Side-chain substitutions in a minibinder against a Peptidase A2 domain-containing protein

The target is a Peptidase A2 domain-containing protein from Bacteroidota.

Target sequence: MAKKKVDTVVKLSIENMEKSGHHLFLNLKINGKRCRFLLDTGASKTVIGKEWFEKNIGKEKLKTIKQETSGLHSVVSESYYGKIDLLELGSLQVKKYTSAVVELAHVNGMYSKFKIKKISGILGSDLLLQLNAVIDYKNATLTLS

Starting binder sequence: QSSPESLKKLLEFLKSFFEKFYKGRFAPGLAKLSEETKKLIEENKEAVNRRFARRSPSVKFFFQQLLDKNGVKFELKFQ

Modelled complex:
Amino acid sequence: MAKKKVDTVVKLSIENMEKSGHHLFLNLKINGKRCRFLLDTGASKTVIGKEWFEKNIGKEKLKTIKQETSGLHSVVSESYYGKIDLLELGSLQVKKYTSAVVELAHVNGMYSKFKIKKISGILGSDLLLQLNAVIDYKNATLTLS
Amino acid sequence: QSSPESLKKLLEFLKSFFEKFYKGRFAPGLAKLSEETKKLIEENKEAVNRRFARRSPSVKFFFQQLLDKNGVKFELKFQ
């Protein structure tokens, strides 16, 4: 029996950061836990905050990739990733998802200055494309399928 | 200050940053910038702002984090 595609609609919170423009946020769940995410079409990859990941999933579940680079006065840094069992965006589910994991303390420090609630991750183009996202500013919604 | 050579080096650095960001280095790690790179950024603020003018919040946030962690006294415009 073929399953019919059913769109899900997730509410967006639109926050004005004065001269920084408007930022879009949504709530979603990771392994059943409610999380606040920044919606960013300009981020190539979805990311989960390292502090949140360590607290809620476990530091031992983080994997590290070291990349060496010798150009332009930059020193190689570490990248992290980790697997989650379930990502829920409204009624839509993404199972066994491997996410980048990054420190968000500086981002949340910036948001704190504008009295904007901290985020636990950033929803990026990879999932937005995969989930056929439609961003509706008029109605402040994200439609996924 | 904004010699053609200096600007070229700055643009090469920014290109490297964007490449790492968009290749899924999710944020530039806590890379340590050379003193030359810090000086290039501080001496070419207008050029840096132009390169970030049309970039998303995430790219700007992570670049600003890189600057702050390296003691670069420069704040990106988010307009």
């Amino acid at each position: 029996m073929a399953k019919k595609k059913v769109d899900t609609v997730v509410k967006l919170s639109i926050e004005n950061m004065e001269k920084s423009g408007h930022h879009l946020f949504l709530n979603l769940k990771i392994n059943g836990k409610r999380c606040r995410f920044l919606l960013d079409t300009g981020a190539s990859k979805t990311v989960i905050g390292k502090e949140w990941f360590e607290k809620n999933i476990g530091k031992e579940k983080l994997k590290t990739i070291k990349q060496e680079t010798s150009g332009l006065h930059s020193v190689v840094s570490e990248s992290y990733y980790g697997k989650i069992d379930l990502l829920e965006l409204g009624s839509l589910q993404v199972k066994k998802y491997t996410s980048a994991v990054v420190e968000l303390a500086h981002v949340n420090g910036m948001y704190s200055k504008f009295k904007i609630k901290k985020i636990s991750g950033i929803l990026g183009s990879d999932l937005l494309l995969q989930l056929n996202a439609v961003i509706d500013y008029k109605n402040a919604t994200l439609t996924l399928s | 200050q904004s010699s053609p050579e200096s600007l070229k080096k700055l643009l090469e650095f920014l290109k490297s940053f964007f490449e790492k960001f968009y290749k899924g280095r999710f944020a530039p790690g806590l890379a340590k910038l050379s003193e030359e790179t810090k000086k290039l950024i501080e001496e070419n603020k207008e050029a840096v702002n132009r390169r970030f003018a049309r970039r998303s919040p995430s790219v700007k946030f992570f670049f600003q984090q890189l600057l702050d962690k390296n003691g670069v006294k420069f704040e990106l415009k988010f307009q």

Every structure and binding outcome described here comes from prediction, and nothing has been measured.

The first mutant, Ala27Gly + Thr37Glu, leaves predicted binding essentially unchanged. In the binder's second helix, Ala27 has no stable contact, and glycine only brushes target Glu78. In the third helix, Thr37 grazes target Leu72 and His73, whereas the longer glutamate rests against His73. These small adjustments bring no net gain, so the starting design remains the incumbent, the design each new mutant is built from and compared with.

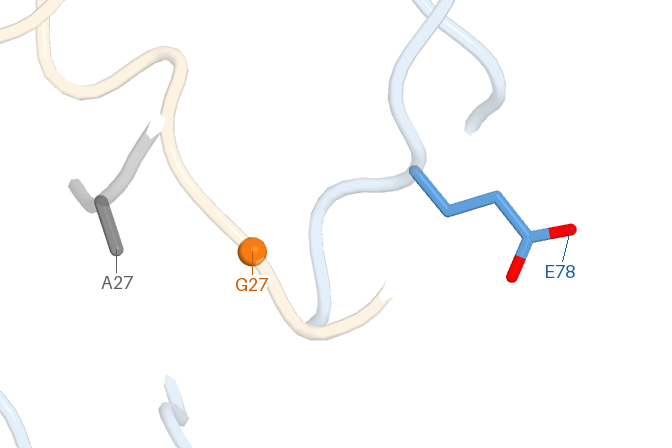
Ala27Gly near target Glu78, with the old binder overlaid on the new pose; in the close-ups, old side chains are gray, new ones orange and target residues blue. Here and below, any dashes link polar atoms that lie close in one sampled model; only those that persist from model to model count as bonds in the text.

With Leu33Ser + Ser56Lys, predicted binding is reduced. Both are loop positions in the binder. Leu33 lightly touches target His73 and Ser74, while Ser56 hydrogen-bonds to target Asp40 and lies against Gly42. The mutant cannot be placed reliably on the target. Lysine could in principle pair with aspartate, but it may be too long for a site where serine fits closely.

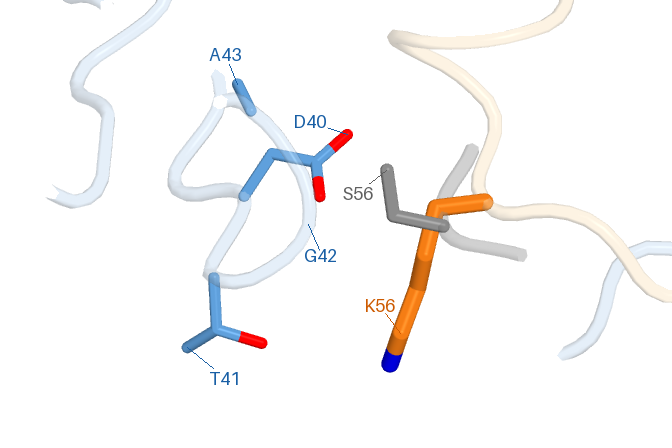
Ser56Lys beside target Asp40, Thr41, Gly42 and Ala43.

Phe21Leu + Phe26Tyr gives about the same predicted binding as the incumbent. In the first helix, Phe21 skims target residues 42 to 44; with leucine, the backbone hydrogen-bonds to Ser44, and binder Tyr22 also settles against that serine. Meanwhile, Phe26's packing against target Lys45 and Val47 gives way to faint tyrosine contacts with Glu78, Ser79 and Val102. Gains and losses may cancel, and neither substitution is kept.

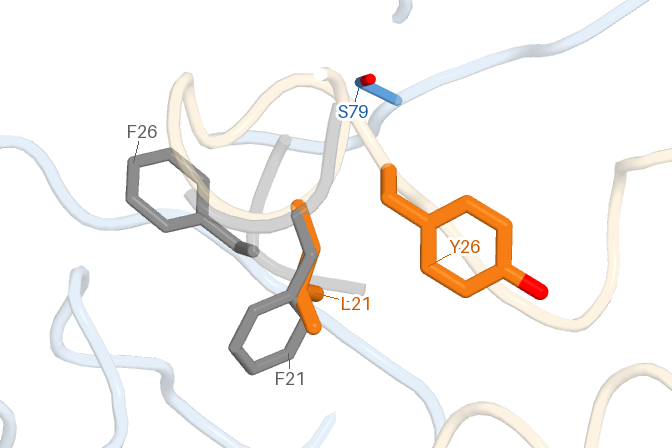
Phe21Leu and Phe26Tyr with target Ser79, the old binder overlaid on the new pose.

Predicted binding is reduced for Ala27Leu + Phe61Leu + Phe78Met. Phe61, in the binder's fifth helix, sits against target His23 and the hydrophobic patch of Val107, Met110 and Tyr111. Phe78, in the binder's tail, contacts target Ser20. The mutant replaces both rings and adds bulk at position 27, which had no stable contact. With no dependable model of the complex, the loss cannot be assigned to any one change.

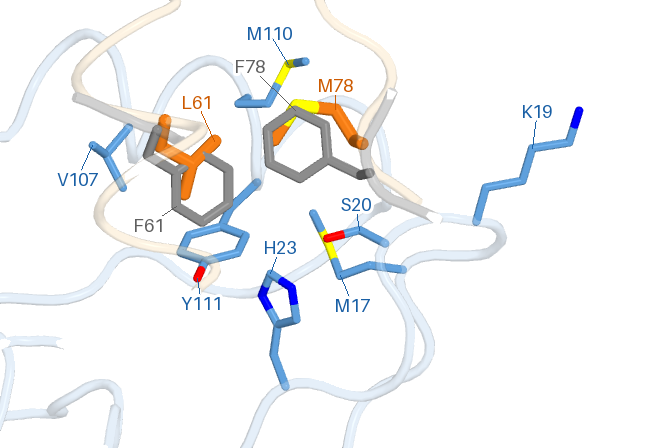
Phe61Leu and Phe78Met among target Met17, Lys19, Ser20, His23, Val107, Met110 and Tyr111.

Tyr22Gly + Asn49Gln + Phe61Leu improves predicted binding. Binder residue 22 hydrogen-bonds to target Ser44 through its backbone, so the bond survives removal of the ring. Position 49, in the fourth helix, has no lasting contact before or after. Leu61 gives up His23 but keeps Val107, Met110 and Tyr111, and binder Phe62 and Gln64 now reach Val107 and Met110, respectively. The smaller leucine may let the helix seat more closely, although its effect is not isolated. Phe61Leu also appeared in the previous mutant, which shows how a tolerated substitution can be masked by its companions. This mutant becomes the incumbent.

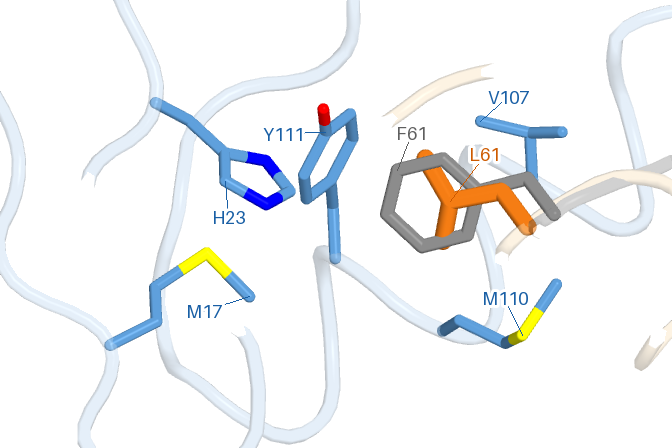
Phe61Leu with target Met17, His23, Val107, Met110 and Tyr111.

Phe26Asp + Lys69Arg reduces predicted binding. In the incumbent, Phe26 covers target Ala43 and Val47; aspartate leaves them and barely reaches Gln67 and Ser79. In the fifth helix, Arg69 forms a salt bridge with target Glu103, which Lys69 only grazed. The likely reading is that an exposed charge pair does not repay the loss of hydrophobic packing.

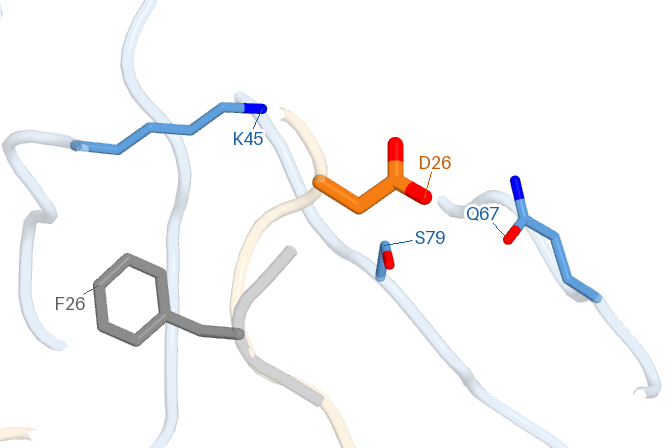
Phe26Asp with target Lys45, Gln67 and Ser79, the old binder overlaid on the new pose.

For Glu12Ile + Ser56His, predicted binding is sharply reduced, and the position of the binder becomes uncertain. Glu12, in the first helix, has no regular target partner, so suspicion falls on the loss of Ser56 and its hydrogen bond to target Asp40. Lysine and histidine here have both accompanied a loss, suggesting little room beside target Gly42, though neither was tested alone.

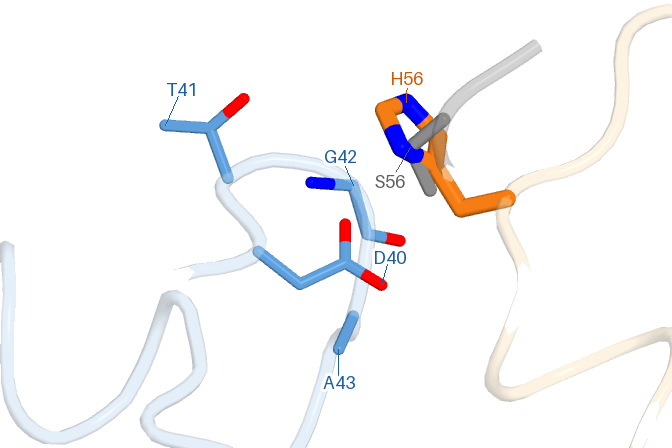
Ser56His beside target Asp40, Thr41, Gly42 and Ala43.

Arg25Thr + Lys32Leu + Ser34Ile also greatly reduces predicted binding. Of these binder loop residues, Arg25 hydrogen-bonds to target Gln67, Lys32 brushes Ser74 and Val75, and Ser34 brushes Leu72. No trustworthy complex emerges. Threonine is probably too short to replace the arginine's bond, and the two new hydrophobic side chains may alter the loop's shape.

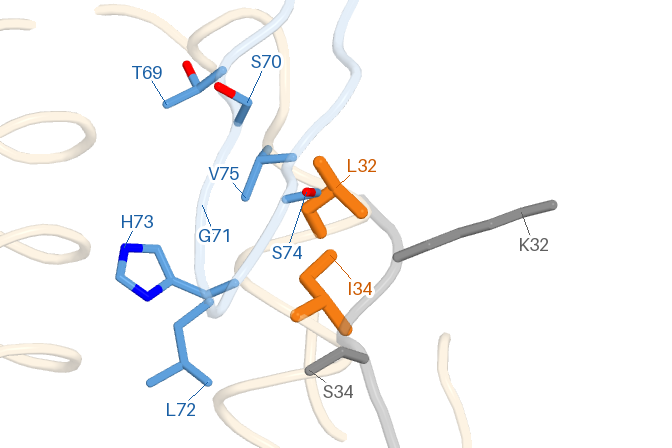
Lys32Leu and Ser34Ile along target residues Thr69 to Val75, with the mutant overlaid on the incumbent's pose.

A large reduction in predicted binding follows Ser16Gly + Leu61Asp + Gln79Arg. Binder Ser16 makes no stable contact, and the terminal Gln79 only just meets target Lys19. The mutant has no well-defined placement, but Leu61Asp is the most plausible cause: a carboxylate against target Val107, Met110 and Tyr111 would shed water without gaining a charged partner. Glycine may also weaken the first helix.

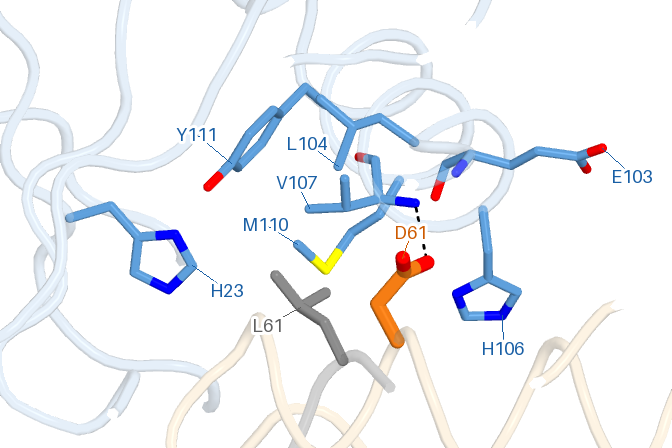
Leu61Asp with target His23, Glu103, Leu104, His106, Val107, Met110 and Tyr111.

Ala31Tyr + Lys32Ala + Glu36Met reduces predicted binding. Binder loop residue Ala31 lightly touches target Val75 and Val76, whereas tyrosine lies against Ser74 and Ser77. Ala32 keeps the lysine's slight contacts with Ser74 and Val75, and Met36 reaches from the third helix to target Leu72, where glutamate had no partner. The contacts do not explain the loss; more touching need not mean a better design.

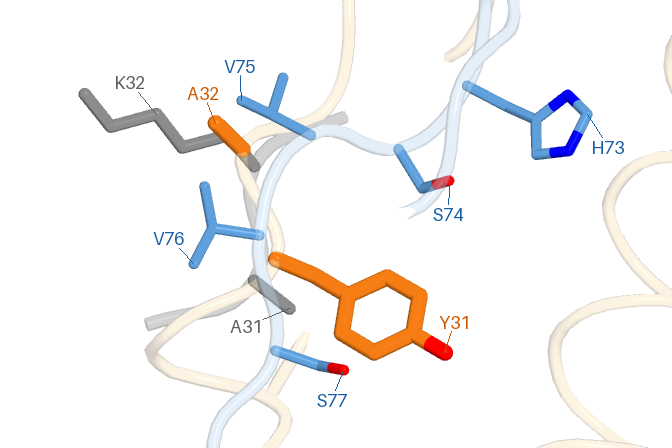
Ala31Tyr and Lys32Ala beside target His73, Ser74, Val75, Val76 and Ser77.

Predicted binding is strongly reduced by Pro57Leu + Asp68Tyr + Phe78Glu. Each removes a working side chain. Pro57, at the start of the fifth helix, rests on target His23; Asp68, farther along, hydrogen-bonds to target His106; and Phe78 contacts target Ser20. The mutant cannot be docked with confidence. Losing proline's rigidity, a polar bond or an aromatic surface could each contribute.

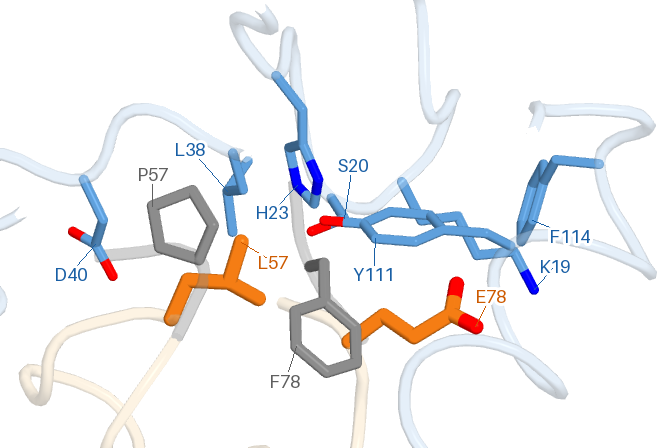
Pro57Leu and Phe78Glu with target Lys19, Ser20, His23, Leu38, Asp40, Tyr111 and Phe114.

Lys20Gly + Arg25Ala + Leu61Tyr leaves predicted binding much reduced, again without a reliable complex. The side chains that hydrogen-bond to the target, Lys20 to Thr69 and Arg25 to Gln67, are both removed. Since phenylalanine was accommodated at binder position 61, any trouble from tyrosine might lie in its hydroxyl meeting the hydrophobic patch. Both mutants lacking Arg25 have fared badly, though always with other changes.

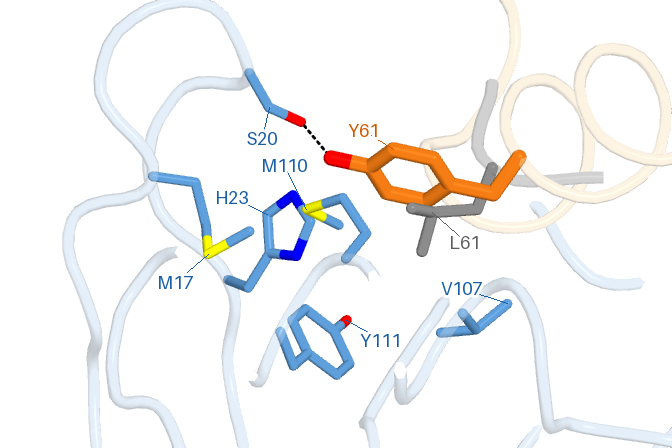
Leu61Tyr with target Met17, Ser20, His23, Val107, Met110 and Tyr111.

With Lys20Leu + Leu30Asn + Thr37Glu, predicted binding is improved. Leu20 gives up the hydrogen bond to target Thr69 and barely meets it, so that bond appears dispensable. Position 30, in the second helix, trades glancing contacts with target Val76 and Ser77 for one with Glu103. Glu37 keeps the threonine's contact with target His73 and adds a hydrogen bond to its backbone, while binder Leu61 gains target Met17 and His23. The new bond may help, but Thr37Glu brought no gain in the first mutant, so the credit belongs to the combination, which becomes the incumbent.

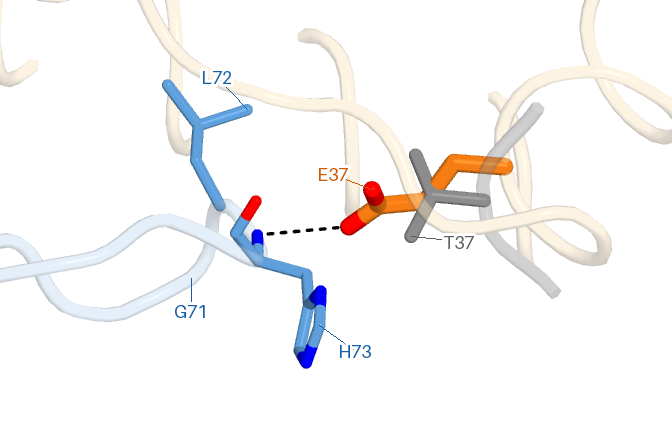
Thr37Glu beside target Gly71, Leu72 and His73.

Gln64Trp + Glu75Asp greatly reduces predicted binding. Trp64 contacts target Met110, as glutamine did, and in the binder's tail the shorter Asp75 loses the glutamate's salt bridge to target Lys19. Binder Lys69 gains target His106, but Leu61 loses Met17, Phe62 loses Val107 and Phe78 loses Lys19. The bulky indole may shift the fifth helix and loosen its neighbours' packing.

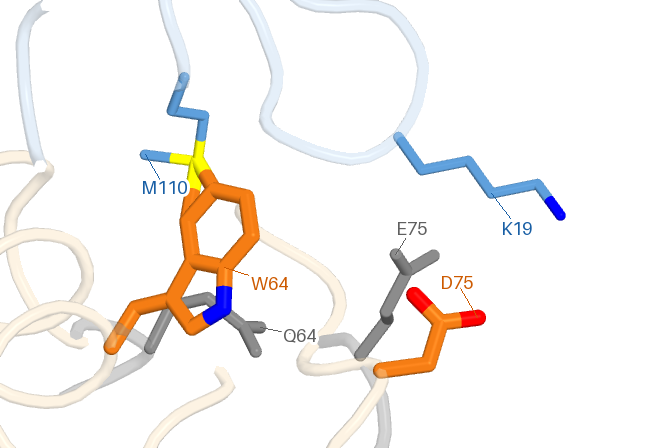
Gln64Trp and Glu75Asp with target Lys19 and Met110.

Phe21Asn + Leu61Met + Glu75Trp reduces predicted binding. Asn21 loses the ring's light contact with target residues 42 to 44, and the backbone bond from binder Gly22 to Ser44 disappears. Met61 keeps the leucine's partners except target Met17. Trp75 finds no replacement for the salt bridge to target Lys19, and binder Gln79 takes over from Phe78 against that lysine. With the hydrophobic patch still covered, disruption near Ser44 is a reasonable suspect.

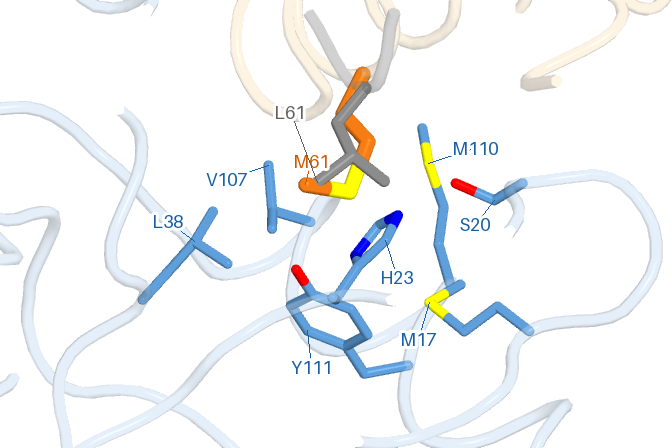
Leu61Met with target Met17, Ser20, His23, Leu38, Val107, Met110 and Tyr111.

For Ala27Gly + Glu75Lys, predicted binding is improved. Neither new residue holds a stable contact: position 27 loses a slight touch on target Ser77, and position 75 loses its salt bridge to target Lys19. Binder Leu61 also leaves Met17 and His23. However, binder Phe78 moves from Lys19 to lie against target Met17 and Glu18, with a backbone hydrogen bond to Glu18. The gain may come from this resettled tail. The salt bridge is absent in all three substitutions at position 75, so its loss alone is unlikely to explain the two preceding reductions. Both changes are kept.

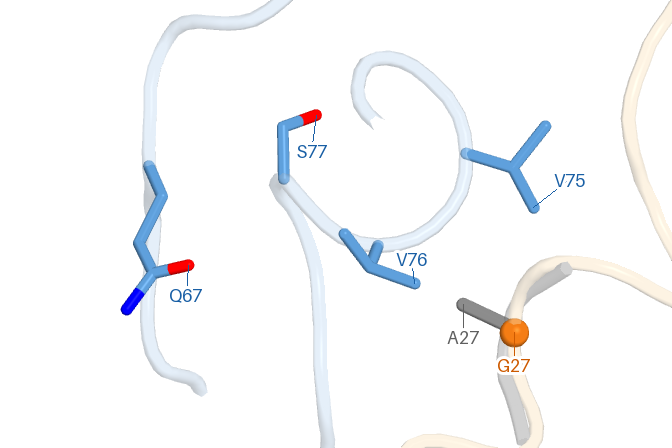
Ala27Gly near target Gln67, Val75, Val76 and Ser77.

This mutant is the best design overall, with a confidently modelled interface and predicted binding greatly improved over the start. It carries Lys20Leu + Tyr22Gly + Ala27Gly + Leu30Asn + Thr37Glu + Asn49Gln + Phe61Leu + Glu75Lys.

Final binder sequence: QSSPESLKKLLEFLKSFFELFGKGRFGPGNAKLSEEEKKLIEENKEAVQRRFARRSPSVKLFFQQLLDKNGVKFKLKFQ

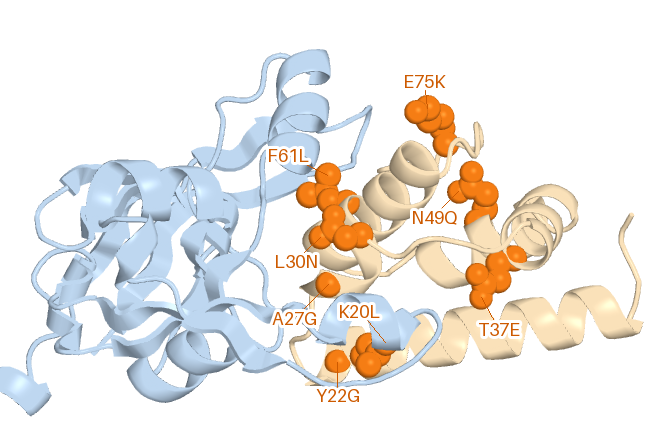
The final complex, with the target pale blue, the binder pale orange and side chains that differ from the start as orange spheres.

Because substitutions were always tested in groups, the preferences at single positions are inferences. The predictions favor a binder whose fifth helix covers the target's hydrophobic patch, with leucine at 61 against Val107, Met110 and Tyr111, and Phe62 against Val107 and Ile122. Around these, binder Gln64 meets Met110, Gln65 and Asp68 meet His106, and Lys69 pairs with Glu103. Target Asp40 is served by small hydrogen-bonding serines at 56 and 58, with Pro57 between them against His23 and Leu38.

Elsewhere, the predictions favor an aromatic ring at binder position 26 near target Val47 and Val102, arginine at 25 to reach Gln67, and backbone bonds from Gly22 and Gly24 to Ser44. Binder Phe13 and Ala31 cover target Leu72 and Val75, and Phe78 anchors the tail through packing on Met17 and Glu18 and backbone bonds to Glu18 and Gly21. They disfavor larger side chains at 56, tryptophan at 64, aspartate at 26 or 61, tyrosine at 61, and the removal of Arg25 or Phe78.